# Nanobody substitutions against a plant glutaredoxin domain

A surface made of charged and polar helix side chains, short glycine-containing loops and a few hydrophobic groups poses a chemical problem: much of it is well solvated, and a binder has to repay the cost of displacing that water. The site studied here was such a surface, on a glutaredoxin domain-containing protein from land plants (Embryophyta), and the binder was a nanobody (VHH). Every structure and binding effect described here was predicted by computation, not measured.

Target sequence: MEDSLGEEQRMAQAMQEIEKLVQENAVVVFSQSRCCMCHVVKRLFCNLGVGPTVHELDERKEGVDMEKALLRLNNTVVLPTVFVGGKLVGGVDAVMAAHVSGNLVPRLKEAGALWL

Starting nanobody: EVQLVESGGGLVKPGGSLRLSCAASGFTFSWHAMAWFRQAPGKEREFVSKIWIKGQTVYADSVKGRFTISRDNAKNSLYLQMNSLRAEDTAVYYCARPSILSPPEDDIWGQGTLVTVSS

Predicted starting complex, target first:
């Protein structure tokens, strides 16, 4: 017996929480504390002089539901999931591609995460 | 239904001031970052300013020091104070609720309010 009404309500609440968190800060990373690729992304931002706002989903009550909601947004890889300027960038590959192409730093400046 | 309604546009001489307002309805305003964009005739829509949920602000270089974005969550309202207006500020100004997805068509937009800066 499935409780589809309760599941839809939990998914809607998880999506709203994600949207709120993403719109609170210029650089937001959804992560888990044991994720190796998540550490790569955090280190990249720190090396750029950016302090990302990190949400460790394994440390949150609603974390499982939030991971399911992020899967719907990303379609392929759940974590890490990175937002810059309130807009989805994606996972490790997308962030690294933006950095290598020279597009990451301008996006960080436009988002207000870097001064100058 | 989600709606954004801009007001406060008009005709003003160079060096003058205007204050734009955006009334929001149909969603929890305080849970969203909000932005102003503008579109001059024959040009693409361009970013003007953004205010984050926690109140941090971002400005396009062309308006820094002249424009001030603010919000009043109790009134579900977004504002843009425009000072020292120049002819190049002539545009339709749009209130926006940015989507977390990349395509701009997913953003929520108002109808726009016309600002004309002319001698």
């Amino acid at each position: 017996m499935e409780d589809s009404l309760g599941e839809e309500q939990r998914m809607a609440q998880a999506m709203q929480e994600i949207e709120k968190l993403v719109q609170e800060n210029a650089v937001v990373v959804f992560s888990q504390s044991r994720c190796c690729m998540c550490h790569v992304v955090k280190r990249l931002f720190c090396n750029l002089g950016v302090g990302p706002t990190v949400h460790e989903l394994d440390e949150r009550k609603e974390g499982v539901d939030m991971e399911k909601a992020l899967l719907r947004l990303n379609n392929t890889v759940v974590l890490p999931t990175v937002f810059v300027g309130g807009k989805l960038v994606g996972g490790v590959d997308a962030v690294m591609a933006a950095h290598v192409s020279g597009n990451l730093v301008p996006r960080l400046k436009e988002a207000g995460a870097l001064w100058l | 239904e989600v709606q954004l309604v801009e007001s406060g546009g008009g005709l003003v001489k160079p060096g003058g001031s205007l204050r734009l307002s955006c009334a929001a309805s149909g969603f929890t305003f305080s849970w969203h970052a909000m932005a102003w964009f503008r579109q001059a005739p024959g040009k693409e829509r361009e970013f003007v300013s953004k205010i984050w949920i926690k109140g941090q602000t971002v400005y396009a270089d062309s308006v820094k020091g002249r424009f001030t974005i603010s919000r009043d969550n109790a009134k579900n309202s977004l504002y843009l104070q425009m000072n020292s207006l120049r002819a190049e500020d002539t545009a339709v100004y749009y209130c926006a609720r940015p989507s977390i997805l990349s395509p701009p068509e997913d953003d929520i937009w108002g109808q726009g309010t016309l600002v004309t800066v002319s001698s």

Numbering runs sequentially along each chain and follows no antibody scheme. All substitutions were in the binder, and each design was built on the running best and compared with it.

## CDR2 and the base of CDR3

W52S exchanged a large CDR2 aromatic for a small hydroxyl side chain. The starting nanobody could not be placed reliably on the target, so W52 had no assignable partners. Predicted engagement of the target by the W52S variant waned. The variant had no dependable placement either, leaving the loss without a structural explanation.

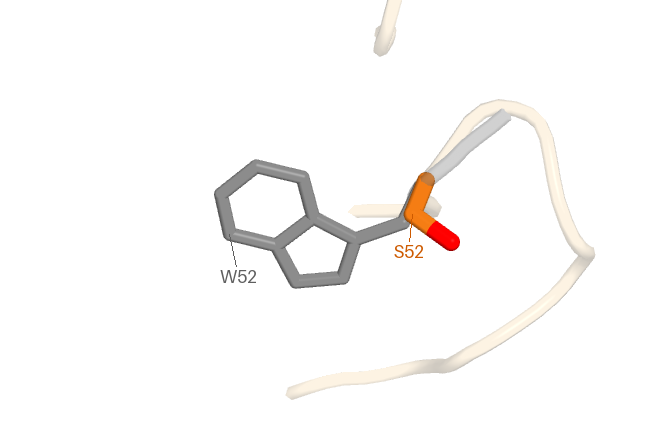
W52S is shown with the old binder laid onto the new pose, the old side chain gray and the new one orange; target residues, blue in the close-ups, are too distant to be drawn here. The close-ups each come from a single predicted structure, whose polar contacts are dashed; some don't hold up in repeat predictions, and the text doesn't count them.

P98S replaced the proline near the start of CDR3, whose partners were likewise unknown. Under P98S, the computed affinity of the binder moved downward. No trustworthy binding mode emerged. Proline restricts the backbone, so serine may have loosened the loop, but no contacts were available to support that idea.

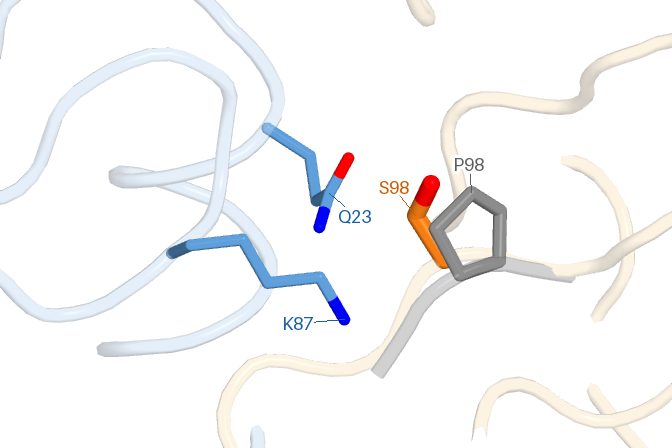
P98S is shown with target residues Q23 and K87.

I53P+Q56I put a proline into CDR2 and turned a nearby amide into a branched hydrocarbon, at positions with no established contacts. The prediction for I53P+Q56I on the target was a probable impairment. The complex remained uncertain, and the effects of the two substitutions could not be separated.

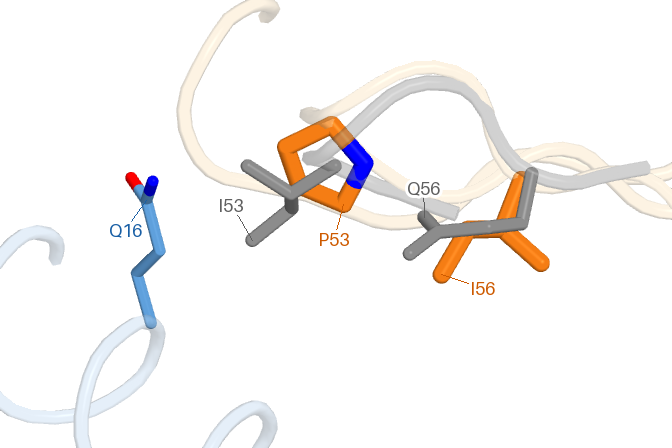
I53P+Q56I is shown with target Q16, the old binder laid onto the new pose.

K54H+V58N traded a CDR2 lysine for histidine and a small hydrophobic residue for an amide, again with no known partners for either. Following K54H+V58N, the binder was predicted to bind the target more weakly. Its position was still unresolved, so neither the lost charge nor the added polarity could be blamed.

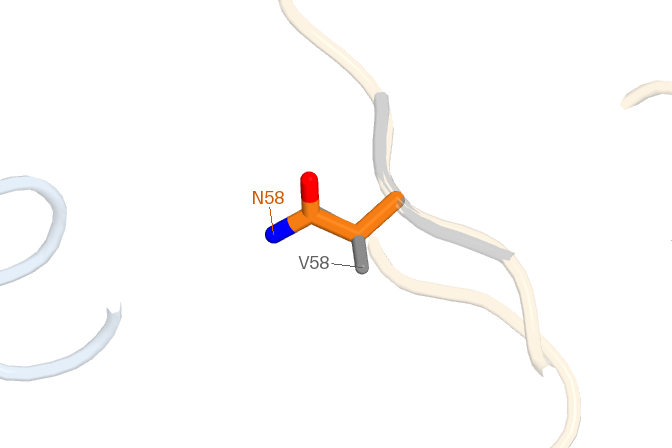
V58N is shown with the old binder laid onto the new pose and no target residue near enough to draw.

W52I kept position 52 hydrophobic but removed the aromatic rings, whose contacts were still undefined. After W52I, the binder was expected to bind more loosely. There was no reliable interface to interpret, although the result suggested that hydrophobicity alone could not stand in for tryptophan. The starting nanobody remained the running best.

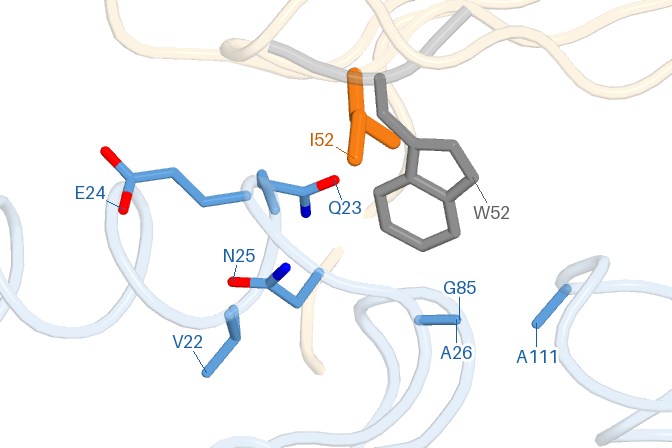
W52I is shown with target residues V22 through A26, G85 and A111.

I53S replaced a bulky, β-branched CDR2 residue, also without assigned contacts, with a small polar one. Predicted engagement of the target by the I53S variant intensified greatly, and it became the running best.

The nanobody now adopted a well-defined pose. Binder S53 formed a backbone-to-backbone hydrogen bond with target Q23, near the end of a helix, and its side chain also bonded to the Q23 backbone. Serine was probably small enough to let the main chains approach, while its hydroxyl could satisfy a backbone group that isoleucine could only have buried.

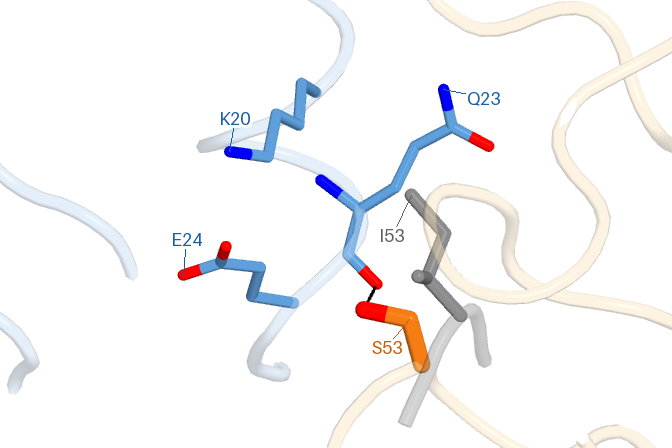
I53S is shown with target residues K20, Q23 and E24.

## The hydrophobic patch and the helix end

L101F enlarged a CDR3 residue that rested against target E19, L73 and F83. Under L101F, the modelled affinity hardly moved, and leucine was retained. Binder F101 kept those partners and also reached target M15. This largely hydrophobic patch apparently had room for a ring but offered little reward for it.

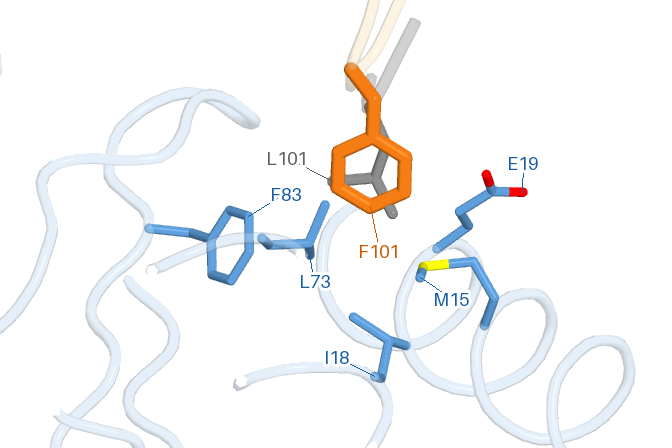
L101F is shown with target residues M15, I18, E19, L73 and F83.

S53V+V58R altered both the serine bonded to the backbone of target Q23 and a valine lying against target A111. For S53V+V58R on the target, the prediction was a probable impairment, and a large one. The binder no longer had a credible placement. Valine restored β-branching and removed the hydroxyl at position 53, while arginine brought a long, charged side chain to a small nonpolar contact. Either could have been responsible.

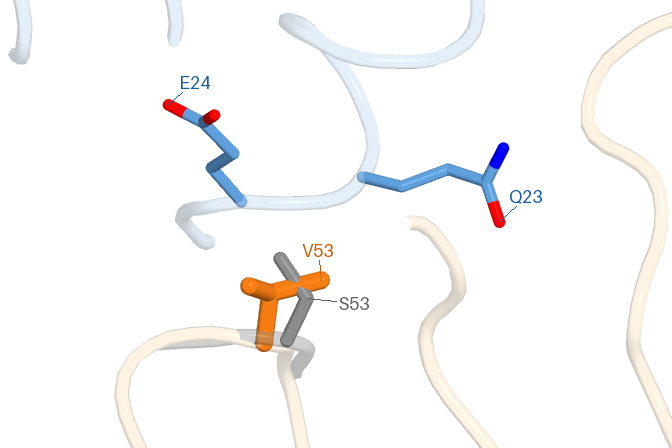
S53V is shown with target Q23 and E24, the variant laid onto the earlier design's pose.

W52R replaced a tryptophan that now lay across target Q23, N25, A26, G85 and G86 and donated a hydrogen bond to the backbone of target A111. Following W52R, the binder was predicted to bind far more weakly, and its pose became uncertain. Glycine and alanine leave the main chain exposed, which suits a broad, rigid ring. Arginine can donate hydrogen bonds too, but its flexibility and the cost of burying its charge probably made it a poor cover for these loops.

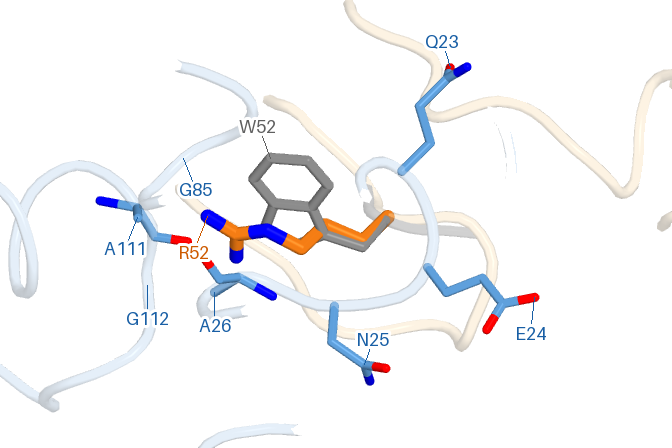
W52R is shown with target Q23 through A26, G85, A111 and G112, the variant laid onto the earlier design's pose.

## The CDR2 flank near target G112

T57Y placed a large aromatic at a position where threonine only grazed target G112. After T57Y, the binder was expected to bind tighter, and the substitution joined I53S in the running best. Y57 itself made no more than the same glancing contact, but its binder neighbour Q56 now settled against target N25. The benefit may therefore have been indirect, through a small adjustment of CDR2.

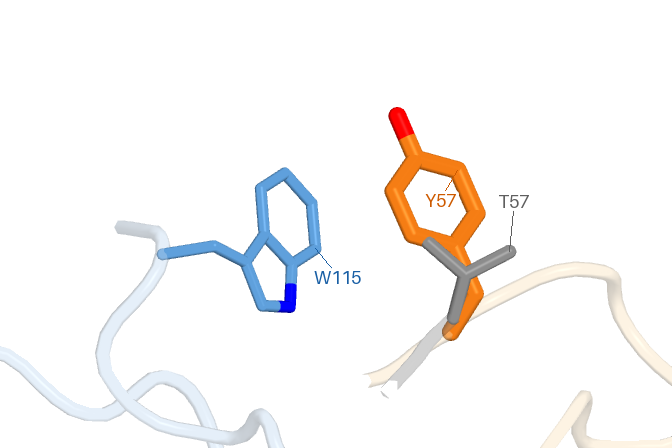
T57Y is shown with target residue W115.

Y57F removed the hydroxyl from that tyrosine at the edge of target G112. Computed engagement of the target by the Y57F variant persisted essentially unchanged, and tyrosine stayed in the running best. F57 brushed the same glycine. The hydroxyl thus appeared dispensable, and whatever tyrosine offered over threonine probably came with the ring or with the loss of β-branching.

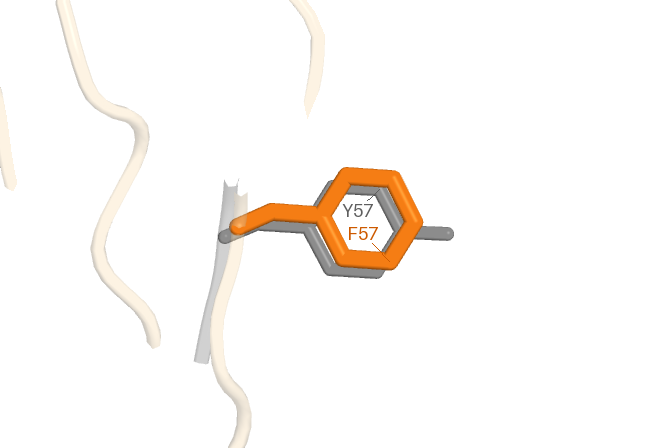
Y57F is shown with no target residue close enough to be drawn.

## Around target Q23

H32Q+W52D changed two residues that met target Q23. In CDR1, H32 leaned on that glutamine and hydrogen-bonded to it, while W52 stretched from it across the adjoining target loops. Under H32Q+W52D, the predicted affinity moved sharply downward. No dependable pose remained. A short, charged aspartate seemed ill suited to lie against backbone carbonyls, and glutamine may not have reproduced the histidine's geometry, but the design did not separate these effects.

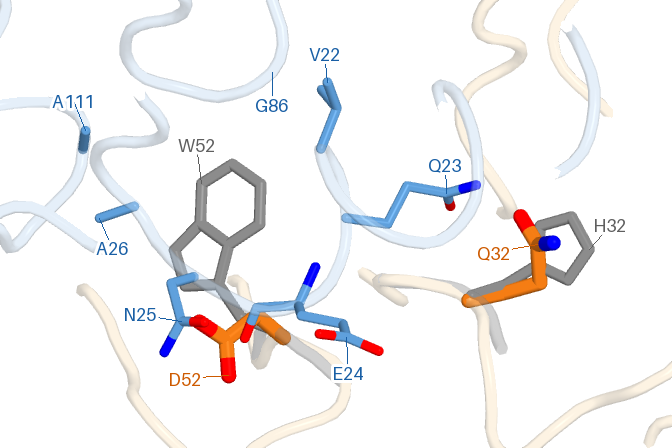
H32Q+W52D is shown with target V22 through A26, G86 and A111, the variant laid onto the earlier design's pose.

W52F put a smaller aromatic in place of the indole that covered target Q23, N25, A26, G85 and G86 and bonded to the A111 backbone. W52F on the target was computed to be a probable impairment. F52 stayed against target Q23, N25, A26 and G85 and added E24, but it lost G86 and the hydrogen bond to A111. Phenylalanine has less surface than tryptophan and no ring NH, which plausibly explained the cost in this background.

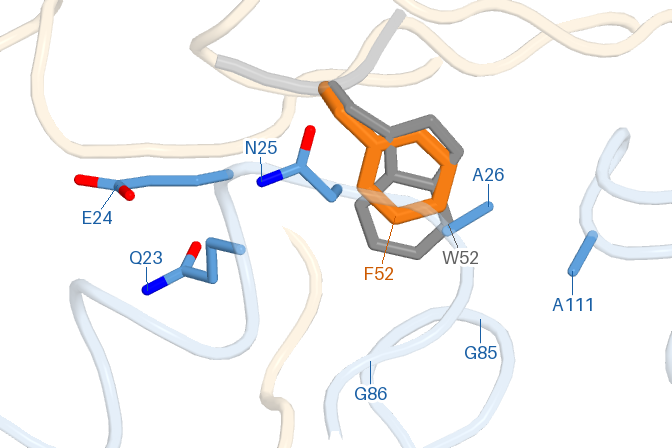
W52F is shown with target residues Q23 through A26, G85, G86 and A111.

H32S+S53V shortened the histidine that held target Q23 and replaced the serine bonded to the same residue's backbone. Following H32S+S53V, the modelled binder bound the target much more weakly and could not be positioned reliably. Both substitutions threatened hydrogen bonds to Q23. The result fitted a dislike of branched hydrocarbons at position 53, although valine was never tested there alone.

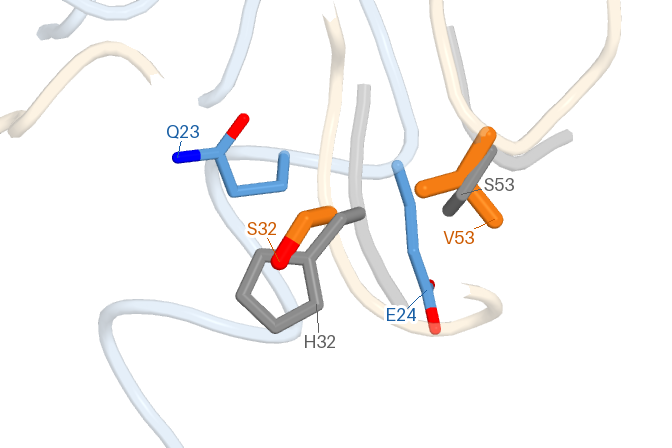
H32S+S53V is shown with target residues Q23 and E24.

## CDR2 and CDR3 along the target's loops and helix

K50R+L101V modified a CDR2 lysine in marginal contact with target G85 and the CDR3 leucine, which in the running best touched target M15, E19, L73 and F83. After K50R+L101V, the binder was expected to bind far more loosely. R50 still only skimmed G85, whereas V101 kept E19 and L73 but lost M15 and F83. Valine was probably too short to fill the hydrophobic patch, though a contribution from the arginine could not be excluded.

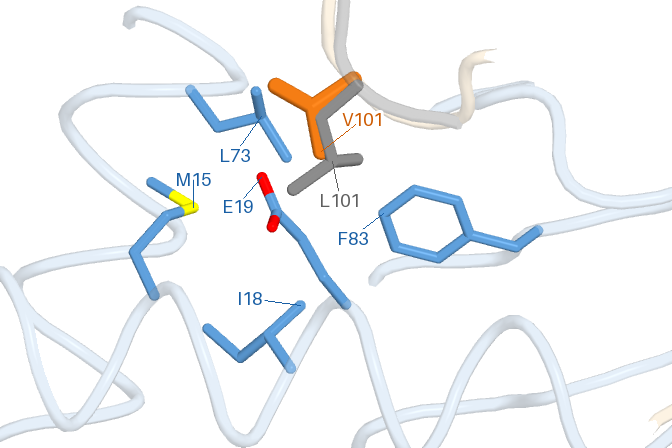
L101V is shown with target residues M15, I18, E19, L73 and F83.

W52F+I100V reduced two side chains with overlapping partners. Binder W52 spanned target Q23, N25, A26, G85 and G86 and bonded to A111, while I100 in CDR3 sat against target V22, Q23 and G86. Predicted engagement of the target by the W52F+I100V variant intensified, and both substitutions entered the running best.

F52 touched target Q23, E24, N25, A26 and G85, just as it had in the single variant, and V100 retained only Q23. These contacts did not explain the gain. Because W52F alone had been unfavorable on the same background, I100V made the difference when phenylalanine was present. The smaller pair may have let CDR2 and CDR3 seat together more comfortably, but I100V was not tested alone and might have helped independently.

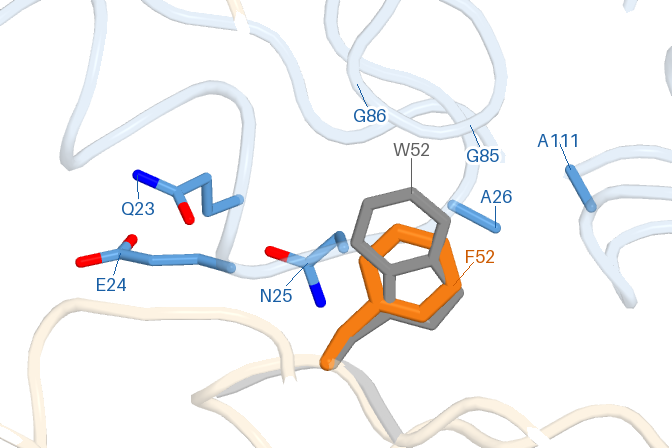
W52F, from the paired design, is shown with target residues Q23 through A26, G85, G86 and A111.

F52R exchanged the phenyl ring lying over target Q23 through A26 and G85 for a cationic side chain. Under F52R, the computed affinity moved steeply downward, and the binding mode became indeterminate. Arginine had now fared badly in place of either aromatic, supporting the inference that this part of the target preferred an uncharged ring.

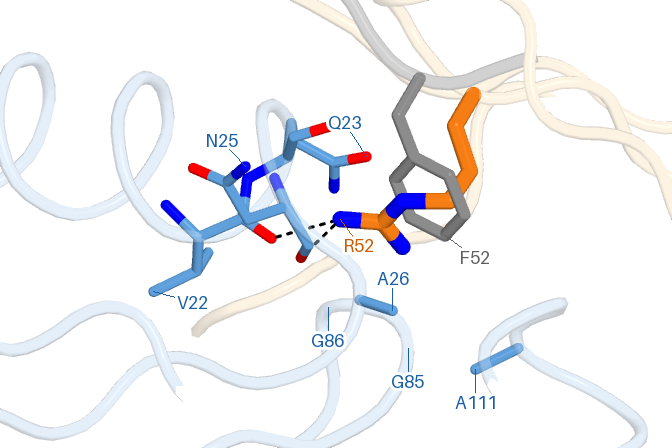
F52R is shown with target residues V22, Q23, N25, A26, G85, G86 and A111.

K54L+V58R replaced a lysine that lay against target E24 and shared a main-chain hydrogen bond with it, along with the valine touching target A111 and G112. The prediction for K54L+V58R on the target was a probable impairment of large size, with no reliable pose. Leucine could in principle have kept the backbone bond, but it gave up a positive charge beside a glutamate. Arginine at position 58 may also have crowded the target loop, though both designs containing it carried another substitution.

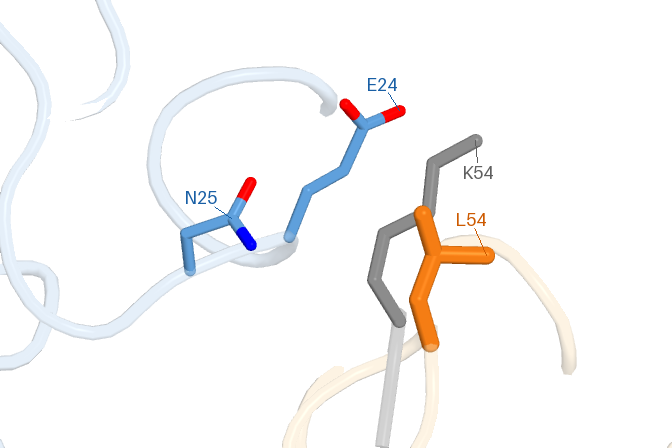
K54L is shown with target E24 and N25, the variant laid onto the earlier design's pose.

## The interface as a whole

The best design overall carried W52F+I53S+T57Y+I100V. It was predicted to bind far better than the starting nanobody, and its modelled interface was well defined.

Final nanobody: EVQLVESGGGLVKPGGSLRLSCAASGFTFSWHAMAWFRQAPGKEREFVSKIFSKGQYVYADSVKGRFTISRDNAKNSLYLQMNSLRAEDTAVYYCARPSVLSPPEDDIWGQGTLVTVSS

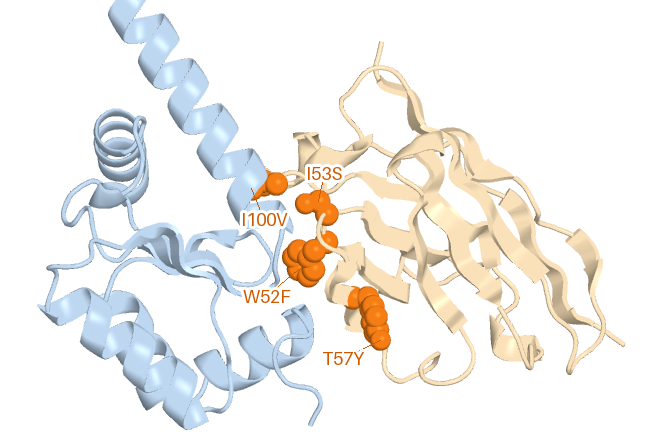
The whole final complex is shown with the target pale blue, the binder pale orange and the side chains that differ from the start as orange spheres.

The predictions favored a binder organized around target Q23 and the backbone next to it. Binder H32, A33 and S53 hydrogen-bonded to that residue, F52 and V100 rested against it, and K54 continued the main-chain pairing at target E24. Farther out, binder K50 and Q56 bonded to the backbones of target G85 and A26, respectively. The backbone of binder S99 bonded to target K87, and binder W31 lay on target Q16 and K20.

The clearest predicted preference was for a small, hydrogen-bonding serine at binder position 53. Position 52 called for an aromatic over the target's loops, with phenylalanine coming out ahead only alongside V100. Position 101 needed a hydrophobic side chain with the reach of leucine or phenylalanine, and position 57 did about equally well with tyrosine or phenylalanine.

The predictions argued against charged or non-aromatic residues at position 52 and branched hydrocarbons at position 53. On the less direct evidence of paired substitutions, they also favored keeping H32 and K54, leaving position 58 small and nonpolar, and not shortening the side chain at position 101.